Mutating an antibody against acyl carrier protein

The target, acyl carrier protein (ACP) from Mycoplasmatota: MENVKAKIIENFTRLARKKVVETDVVKDLKIDSLDLAEIIVLAEEEFNISISDQELMQIVTVQDVVDLVLSKV

The starting antibody Fv, heavy chain (HC) and light chain (LC): VH: EVKLVESGGGLVKPGGSLKLSCAASGFTVSDNRMSWVRQTPEKRLEWVVSISKSGSILYLDSVKGRFTVSRDNARNILYLQMTSLRSEDTAMYFCARHGSLDPDGYTGMDVWGAGTSVTVSS VL: DVLMTQTPLSLPVSLGDQASISCRSSQTIPENNDLYNLDWFLQKPGQSPKLLIYKVSNRASGVPDRFSGSGSGTDFTLKISRVEAEDLGVYYCFQSFLHSGTFGGGTKLEIK

The predicted pose of the binder on its target:
Amino acid sequence: MENVKAKIIENFTRLARKKVVETDVVKDLKIDSLDLAEIIVLAEEEFNISISDQELMQIVTVQDVVDLVLSKV
Amino acid sequence: EVKLVESGGGLVKPGGSLKLSCAASGFTVSDNRMSWVRQTPEKRLEWVVSISKSGSILYLDSVKGRFTVSRDNARNILYLQMTSLRSEDTAMYFCARHGSLDPDGYTGMDVWGAGTSVTVSS
Amino acid sequence: DVLMTQTPLSLPVSLGDQASISCRSSQTIPENNDLYNLDWFLQKPGQSPKLLIYKVSNRASGVPDRFSGSGSGTDFTLKISRVEAEDLGVYYCFQSFLHSGTFGGGTKLEIK
């Protein structure tokens, strides 16, 4: 479970090219939406889960991504 | 000034392979999100693949595992390696750049090439 | 996956008429989500597609102000206030959201 948060933050940090914390608002990180989609795909593959477009539409913060992944593992 | 030129299309049998090239001038391929979009004989447009400047890639489900996008940054070329080709892959293939459209950083397919034709037929 | 349904498939007009083209999405856009993108393209005969409208209602550089886009939720509209000969061709809406990009089926604007 702590591995989930750490992995997601690692991917956001890599793609945002700056320090990321879970309270950060995703749109404020100025990540290309394709890069955000890659974070989601990597999480789906790593944790063997499936995330719907409707679930993704509710994401505001990095913590929201973490919580979404945790709800499915 | 800003220009995209596709090449490498042709006639190929089902199961065959082709490698498409998209040569860019007036901008740097690796600084932009780039896409391949195809137009079928019925004139439908289909997004095929995008690659972000950081290298994130998303494929259309029906081509995933068969097509590979890549970049040669030294030559400023975007590629589409196509394998296991099927008749439904027959299309005009366009390369497109996602350029900056507003001060907020939104990007969209603002530059398209003229396309290269791919025909998959027995 | 998102399905984009364009209507009409063919829109015959006289020059100077107003034209209205509809695009319907199979998924509703949340009010506070900036990740959903809806663009409009025009493909004139023998040409590649050209960007007209981005983010629902913003005209791309060089696009005349007779073109306007609007909509929300599942329903989006492109309007041409006074059709000119150079506006003839096929119009496509394009939706992207994270995992996919989907074009509508196209609307052919033609002289009746």

The site centers on ACP's helical stretch from S33 to E44, where hydrophobic L34, L36 and A37 sit among acidic side chains. It is flanked by V26, K27 and D32, and by a short helix bearing D53, L56 and M57. Every binding label here comes from a prediction of the interface, and the structures too are computed rather than measured. Numbering is sequential along each chain, and each design is compared with the parent, the best so far.

1. HC R33F + LC L35H. HC R33, in CDR-H1, forms a salt bridge with ACP D32, hydrogen-bonds to S33 and touches L34. LC L35, in CDR-L1, rests on ACP L36. Binding-wise, the variant is predicted to be impaired. No reliable pose emerges, but phenylalanine cannot form the salt bridge, and histidine may suit a hydrophobic neighbor poorly.

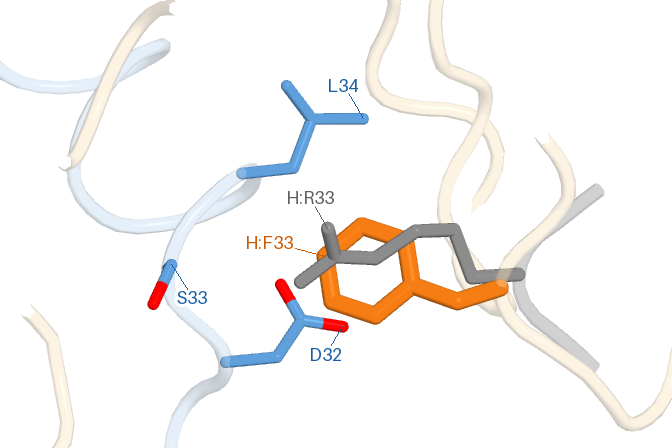
HC R33F near ACP D32, S33 and L34, with the old side chain gray, the new one orange and target residues blue. Throughout, dashed lines are the polar contacts of just the one model drawn; the description keeps to bonds found in a majority of the models.

2. HC R33L + LC P30R. The same arginine changes, along with a CDR-L1 proline lying against ACP M57. Here's my read on the prediction: probably a loss in affinity. The pose is again uncertain. Both designs remove the charge facing ACP D32, a plausible common cause, though neither isolates it.

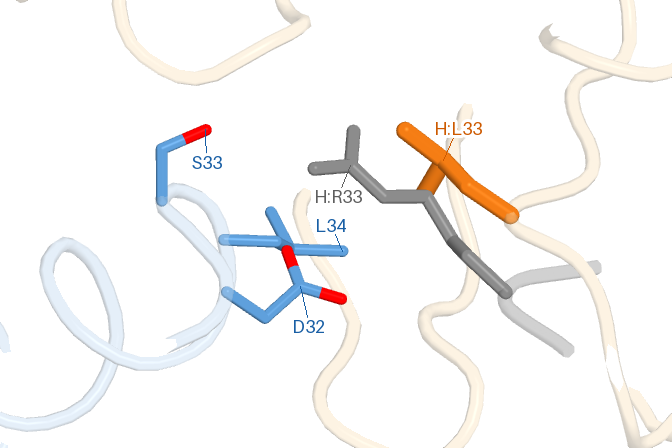
HC R33L near ACP D32, S33 and L34.

3. HC S54R + LC T28D. HC S54, in CDR-H2, hydrogen-bonds to ACP D35, while LC T28 grazes M57. Owing to this pair, the modelled complex strengthens, and it becomes the parent. HC R54 reaches ACP L15, R17 and D35 and hydrogen-bonds to the L15 backbone, apparently outweighing repulsion from R17. LC D28 makes no lasting contact, so the arginine is the likelier contributor.

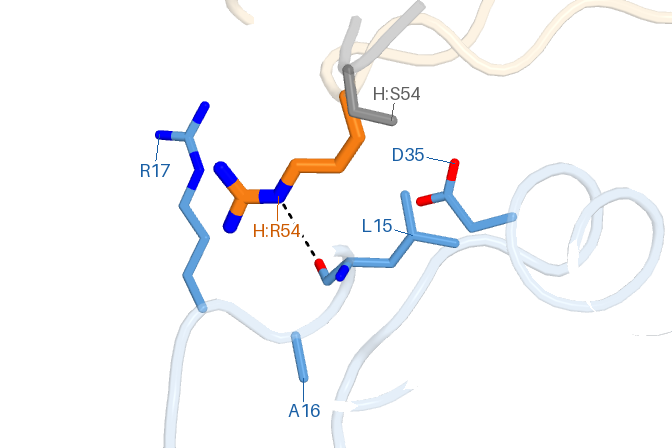
HC S54R with ACP L15, A16, R17 and D35.

4. HC P103M + HC Y106K. In CDR-H3, the P103 backbone hydrogen-bonds to ACP K30, and Y106 leans on ACP D32. The predicted effect on binding is neutral, so the parent stays. HC M103 lies against ACP K30 and HC K106 only brushes S33, suggesting that the original contacts are replaceable.

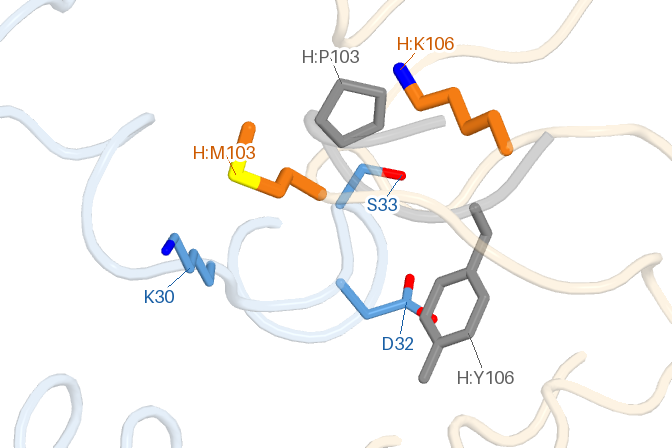
HC P103M + HC Y106K with ACP K30, D32 and S33.

5. HC S56R + HC P103L. HC S56 nestles against ACP L34 and hydrogen-bonds to D35 and E38, while HC P103 has its backbone bond to K30. Built from the parent, this variant is predicted to be much the weaker binder, with no trustworthy pose. Since position 103 accepted methionine, I suspect S56R: despite its complementary charge, arginine may not fit where serine does.

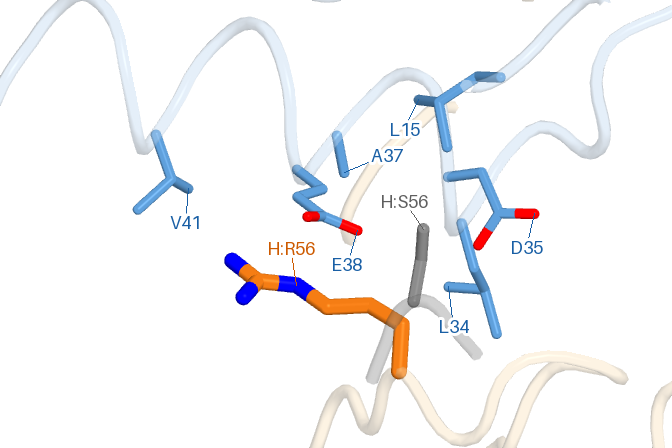
HC S56R near ACP L34, D35 and E38.

6. HC S52L + HC G55D. In CDR-H2, S52 touches ACP D32 and L34 and hydrogen-bonds to D35, while G55 skims E38. Predicted binding is impaired. The pose shifts, placing HC L52 against ACP L34, A37 and E38. HC K53 gains a salt bridge to ACP D35, but HC R33 and R54 lose their polar bonds. Leucine's bulk may force the move, and aspartate near ACP E38 could contribute.

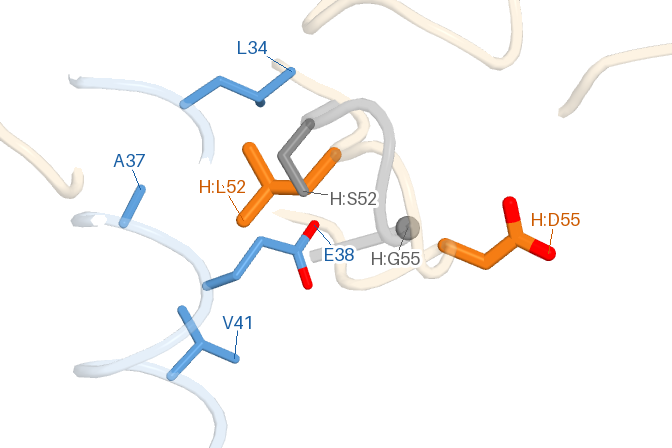
HC S52L + HC G55D with ACP L34, A37, E38 and V41, the old binder overlaid on the new pose.

7. HC G55N + LC D34W. HC G55 has only that glancing contact, while LC D34, in CDR-L1, forms a salt bridge with ACP K27. My read on the prediction: probably a gain in affinity, making this the parent. LC W34 spreads across ACP V26, K27, S33 and L36, whereas HC N55 still only skims E38. Burying that surface seems worth more than the salt bridge.

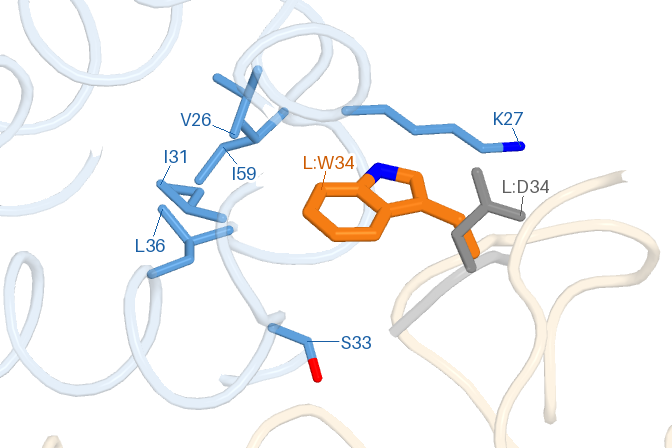
LC D34W with ACP V26, K27, S33 and L36.

8. LC N33S + LC L35D. LC N33 hydrogen-bonds to the ACP M57 backbone, and LC L35 covers ACP S33 and L36. With these mutations, the modelled complex weakens sharply. The serine loses the backbone bond. The aspartate hydrogen-bonds to ACP S33 but leaves L36, and neighboring LC W34 loses contacts. A charge beside this hydrophobic patch is probably costly.

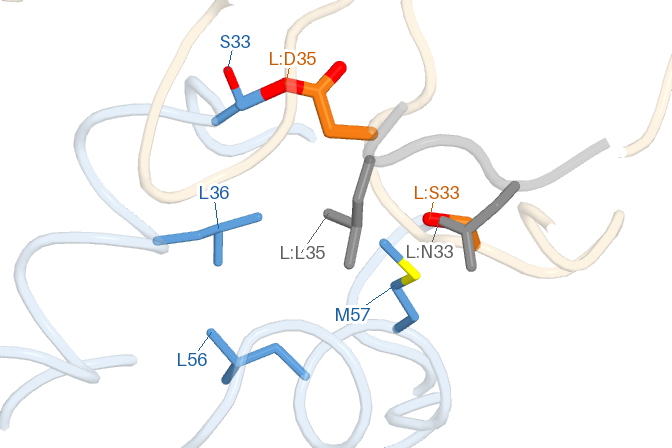
LC N33S + LC L35D with ACP S33, L36, L56 and M57.

9. LC W34D + LC L35F. Between them, the old side chains cover ACP V26, K27, S33 and L36. The computed effect on binding is detrimental. LC D34 regains its salt bridge, and LC F35 keeps leucine's contacts while adding ACP V26. Neither appears to make up for the tryptophan.

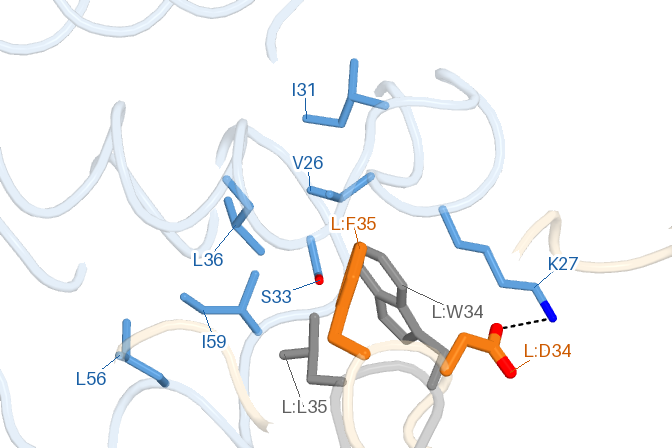
LC W34D + LC L35F with ACP V26, K27, S33 and L36.

10. HC R54K + LC L98D. HC R54 bonds to the ACP L15 backbone, and LC L98, in CDR-L3, touches ACP S33, L36, A37 and L56. This variant is expected to be a far weaker binder than the parent. Lysine preserves the backbone bond, but aspartate abandons ACP L36 and L56. Putting a charge on that greasy surface is the likelier culprit.

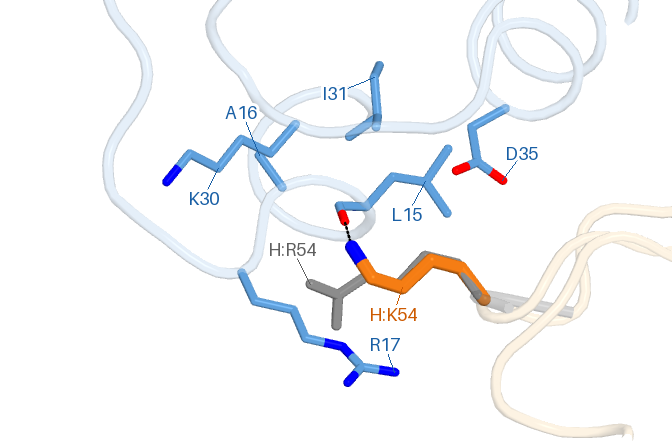
HC R54K with ACP L15, R17 and D35.

11. LC W34T + LC F97Y. LC W34 covers the patch around ACP V26, while LC F97, in CDR-L3, lies on ACP D53, L56 and M57. Binding-wise, the prediction is badly impaired. Threonine hardly reaches the target, tyrosine keeps only ACP D53, and LC N33 loses its backbone bond. Much hydrophobic contact disappears, which could explain the drop.

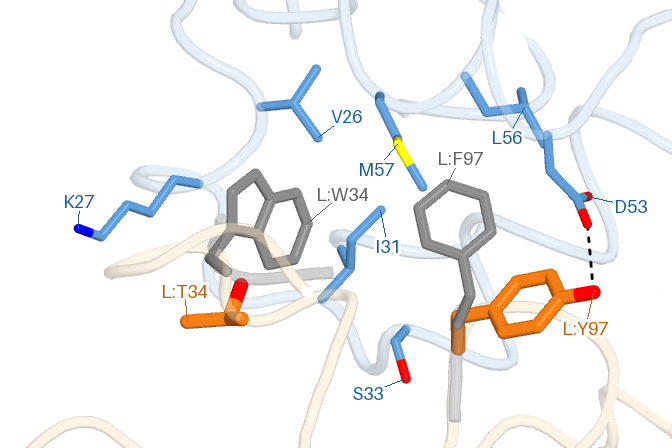
LC W34T + LC F97Y with ACP V26, K27, D53, L56 and M57.

12. LC F97L + LC L98F. These neighbors share ACP L56 and also reach L36, A37, D53 and M57. My read on the model: probably no real difference, and the parent stays. LC L97 keeps only ACP D53, LC F98 touches A37 and L56, and the LC N33 bond goes again. Similar losses are tolerated here, which points toward W34T as the trouble in design 11.

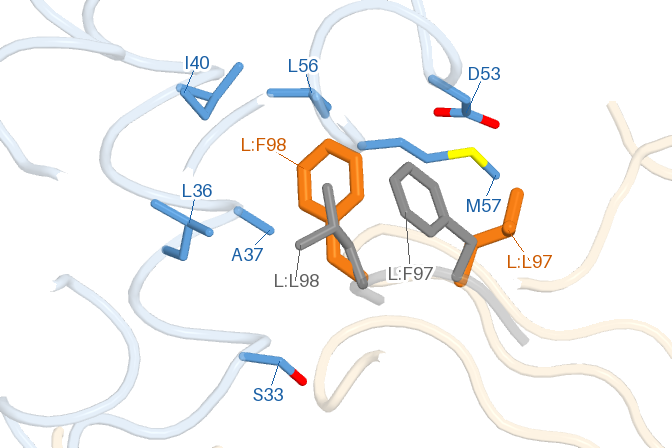
LC F97L + LC L98F with ACP A37, D53, L56 and M57.

13. LC L98I + LC H99R. LC L98 sits on the surface around ACP L36 and L56, and LC H99 touches ACP L34. Owing to these mutations, the predicted complex strengthens, giving a new parent. Isoleucine keeps the hydrophobic contacts. Arginine lies along ACP A37 and L56, forms salt bridges with E44 and D53, and hydrogen-bonds to the I51 backbone. That network probably drives the gain, though the mutations are not tested separately.

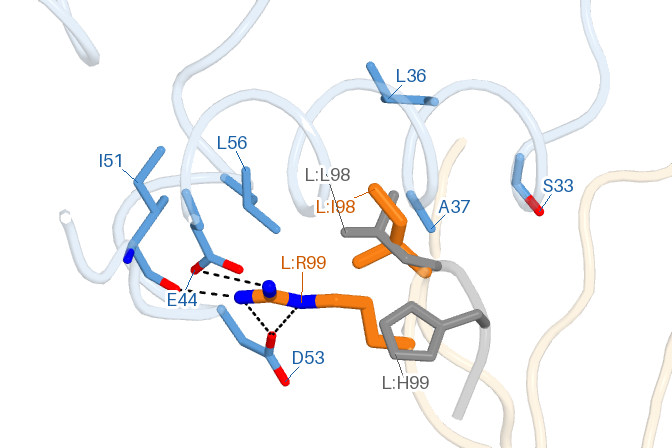
LC L98I + LC H99R with ACP A37, E44, I51, D53 and L56.

14. HC G105Y + LC E31D. Neither residue, in CDR-H3 and CDR-L1 respectively, has a consistent ACP contact. The modelled effect on binding is neutral, and neither mutation is kept. The replacements also stay clear of the target, and new contacts from HC S50, L101 and D102 bring no evident benefit.

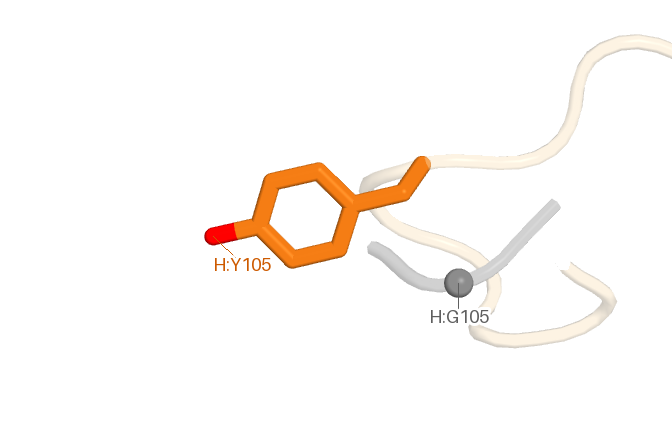
HC G105Y, with the old binder overlaid on the new pose and no target residue close enough to draw.

15. HC G105Y + LC L35Y. HC G105 is off the interface, while LC L35 meets ACP S33 and L36. The variant is predicted to bind neither more strongly nor more weakly than the parent, which stays. HC Y105 remains idle. LC Y35 keeps leucine's contacts and adds ACP V26 and a hydrogen bond to the I31 backbone. The contacts don't explain why this brings no gain.

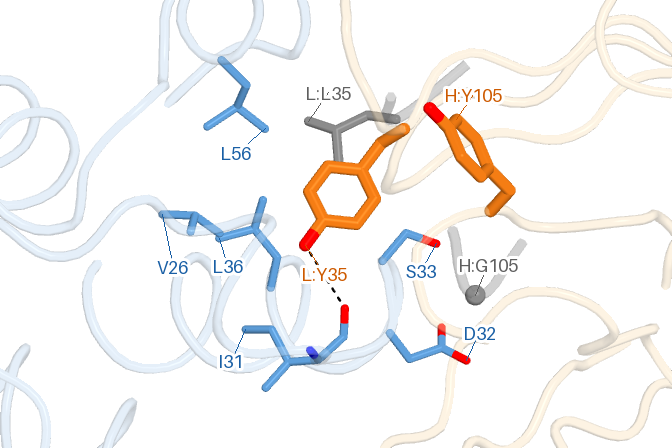
HC G105Y + LC L35Y with ACP V26, I31, S33 and L36.

16. HC R33E + LC N33S. HC R33 bonds to ACP D32 and S33, while LC N33 by now only brushes M57. Predicted binding is impaired. The serine loses what little contact there was, and glutamate puts a negative charge beside ACP D32. Trading attraction for repulsion is the likely cause.

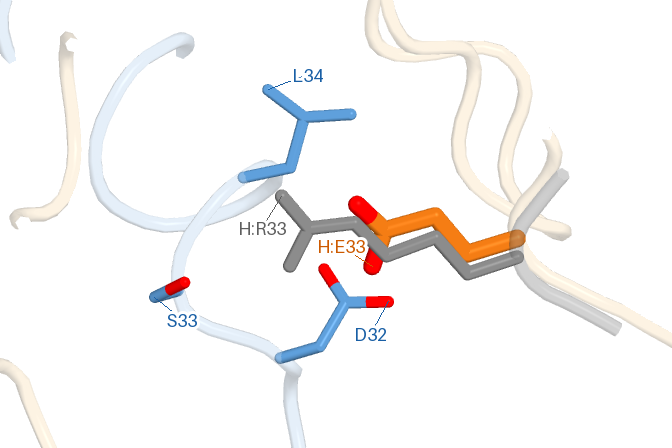
HC R33E with ACP D32, S33 and L34.

Design 13 is the best overall, with a confidently modelled interface and far better predicted binding than the start. It carries HC S54R + G55N and LC T28D + D34W + L98I + H99R.

Its sequence: VH: EVKLVESGGGLVKPGGSLKLSCAASGFTVSDNRMSWVRQTPEKRLEWVVSISKRNSILYLDSVKGRFTVSRDNARNILYLQMTSLRSEDTAMYFCARHGSLDPDGYTGMDVWGAGTSVTVSS VL: DVLMTQTPLSLPVSLGDQASISCRSSQDIPENNWLYNLDWFLQKPGQSPKLLIYKVSNRASGVPDRFSGSGSGTDFTLKISRVEAEDLGVYYCFQSFIRSGTFGGGTKLEIK

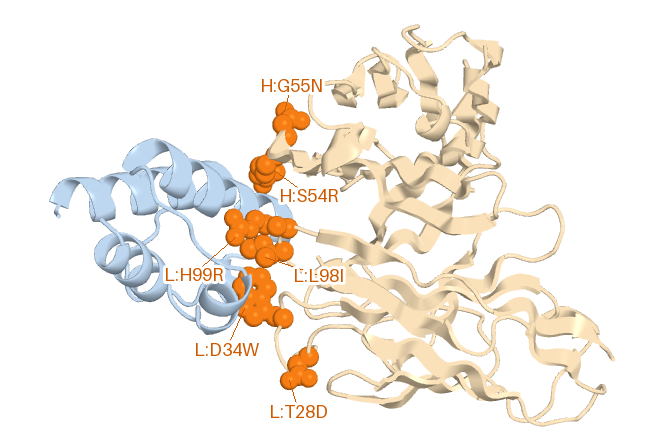
The final complex, ACP pale blue and the antibody pale orange, with mutated side chains as orange spheres.

So what does ACP want? With the caveat that every mutation was tested in a pair, the predictions favor hydrophobic cover flanked by well-placed arginines. The cover comes from tryptophan at LC 34, leucine or tyrosine at LC 35, and hydrophobic side chains at LC 97 and 98, together spanning ACP V26, L36, A37 and L56. The arginines belong at HC 33 facing ACP D32, at HC 54 reaching the L15 backbone, and at LC 99 bridging E44 and D53. Small serines at HC 52 and 56 supply hydrogen bonds to ACP D35 and, from 56, to E38.

The predictions argue against enlarging those serines, removing the positive charge at HC 33, shrinking LC W34, or placing aspartate at LC 35 or 98 beside ACP's exposed leucines.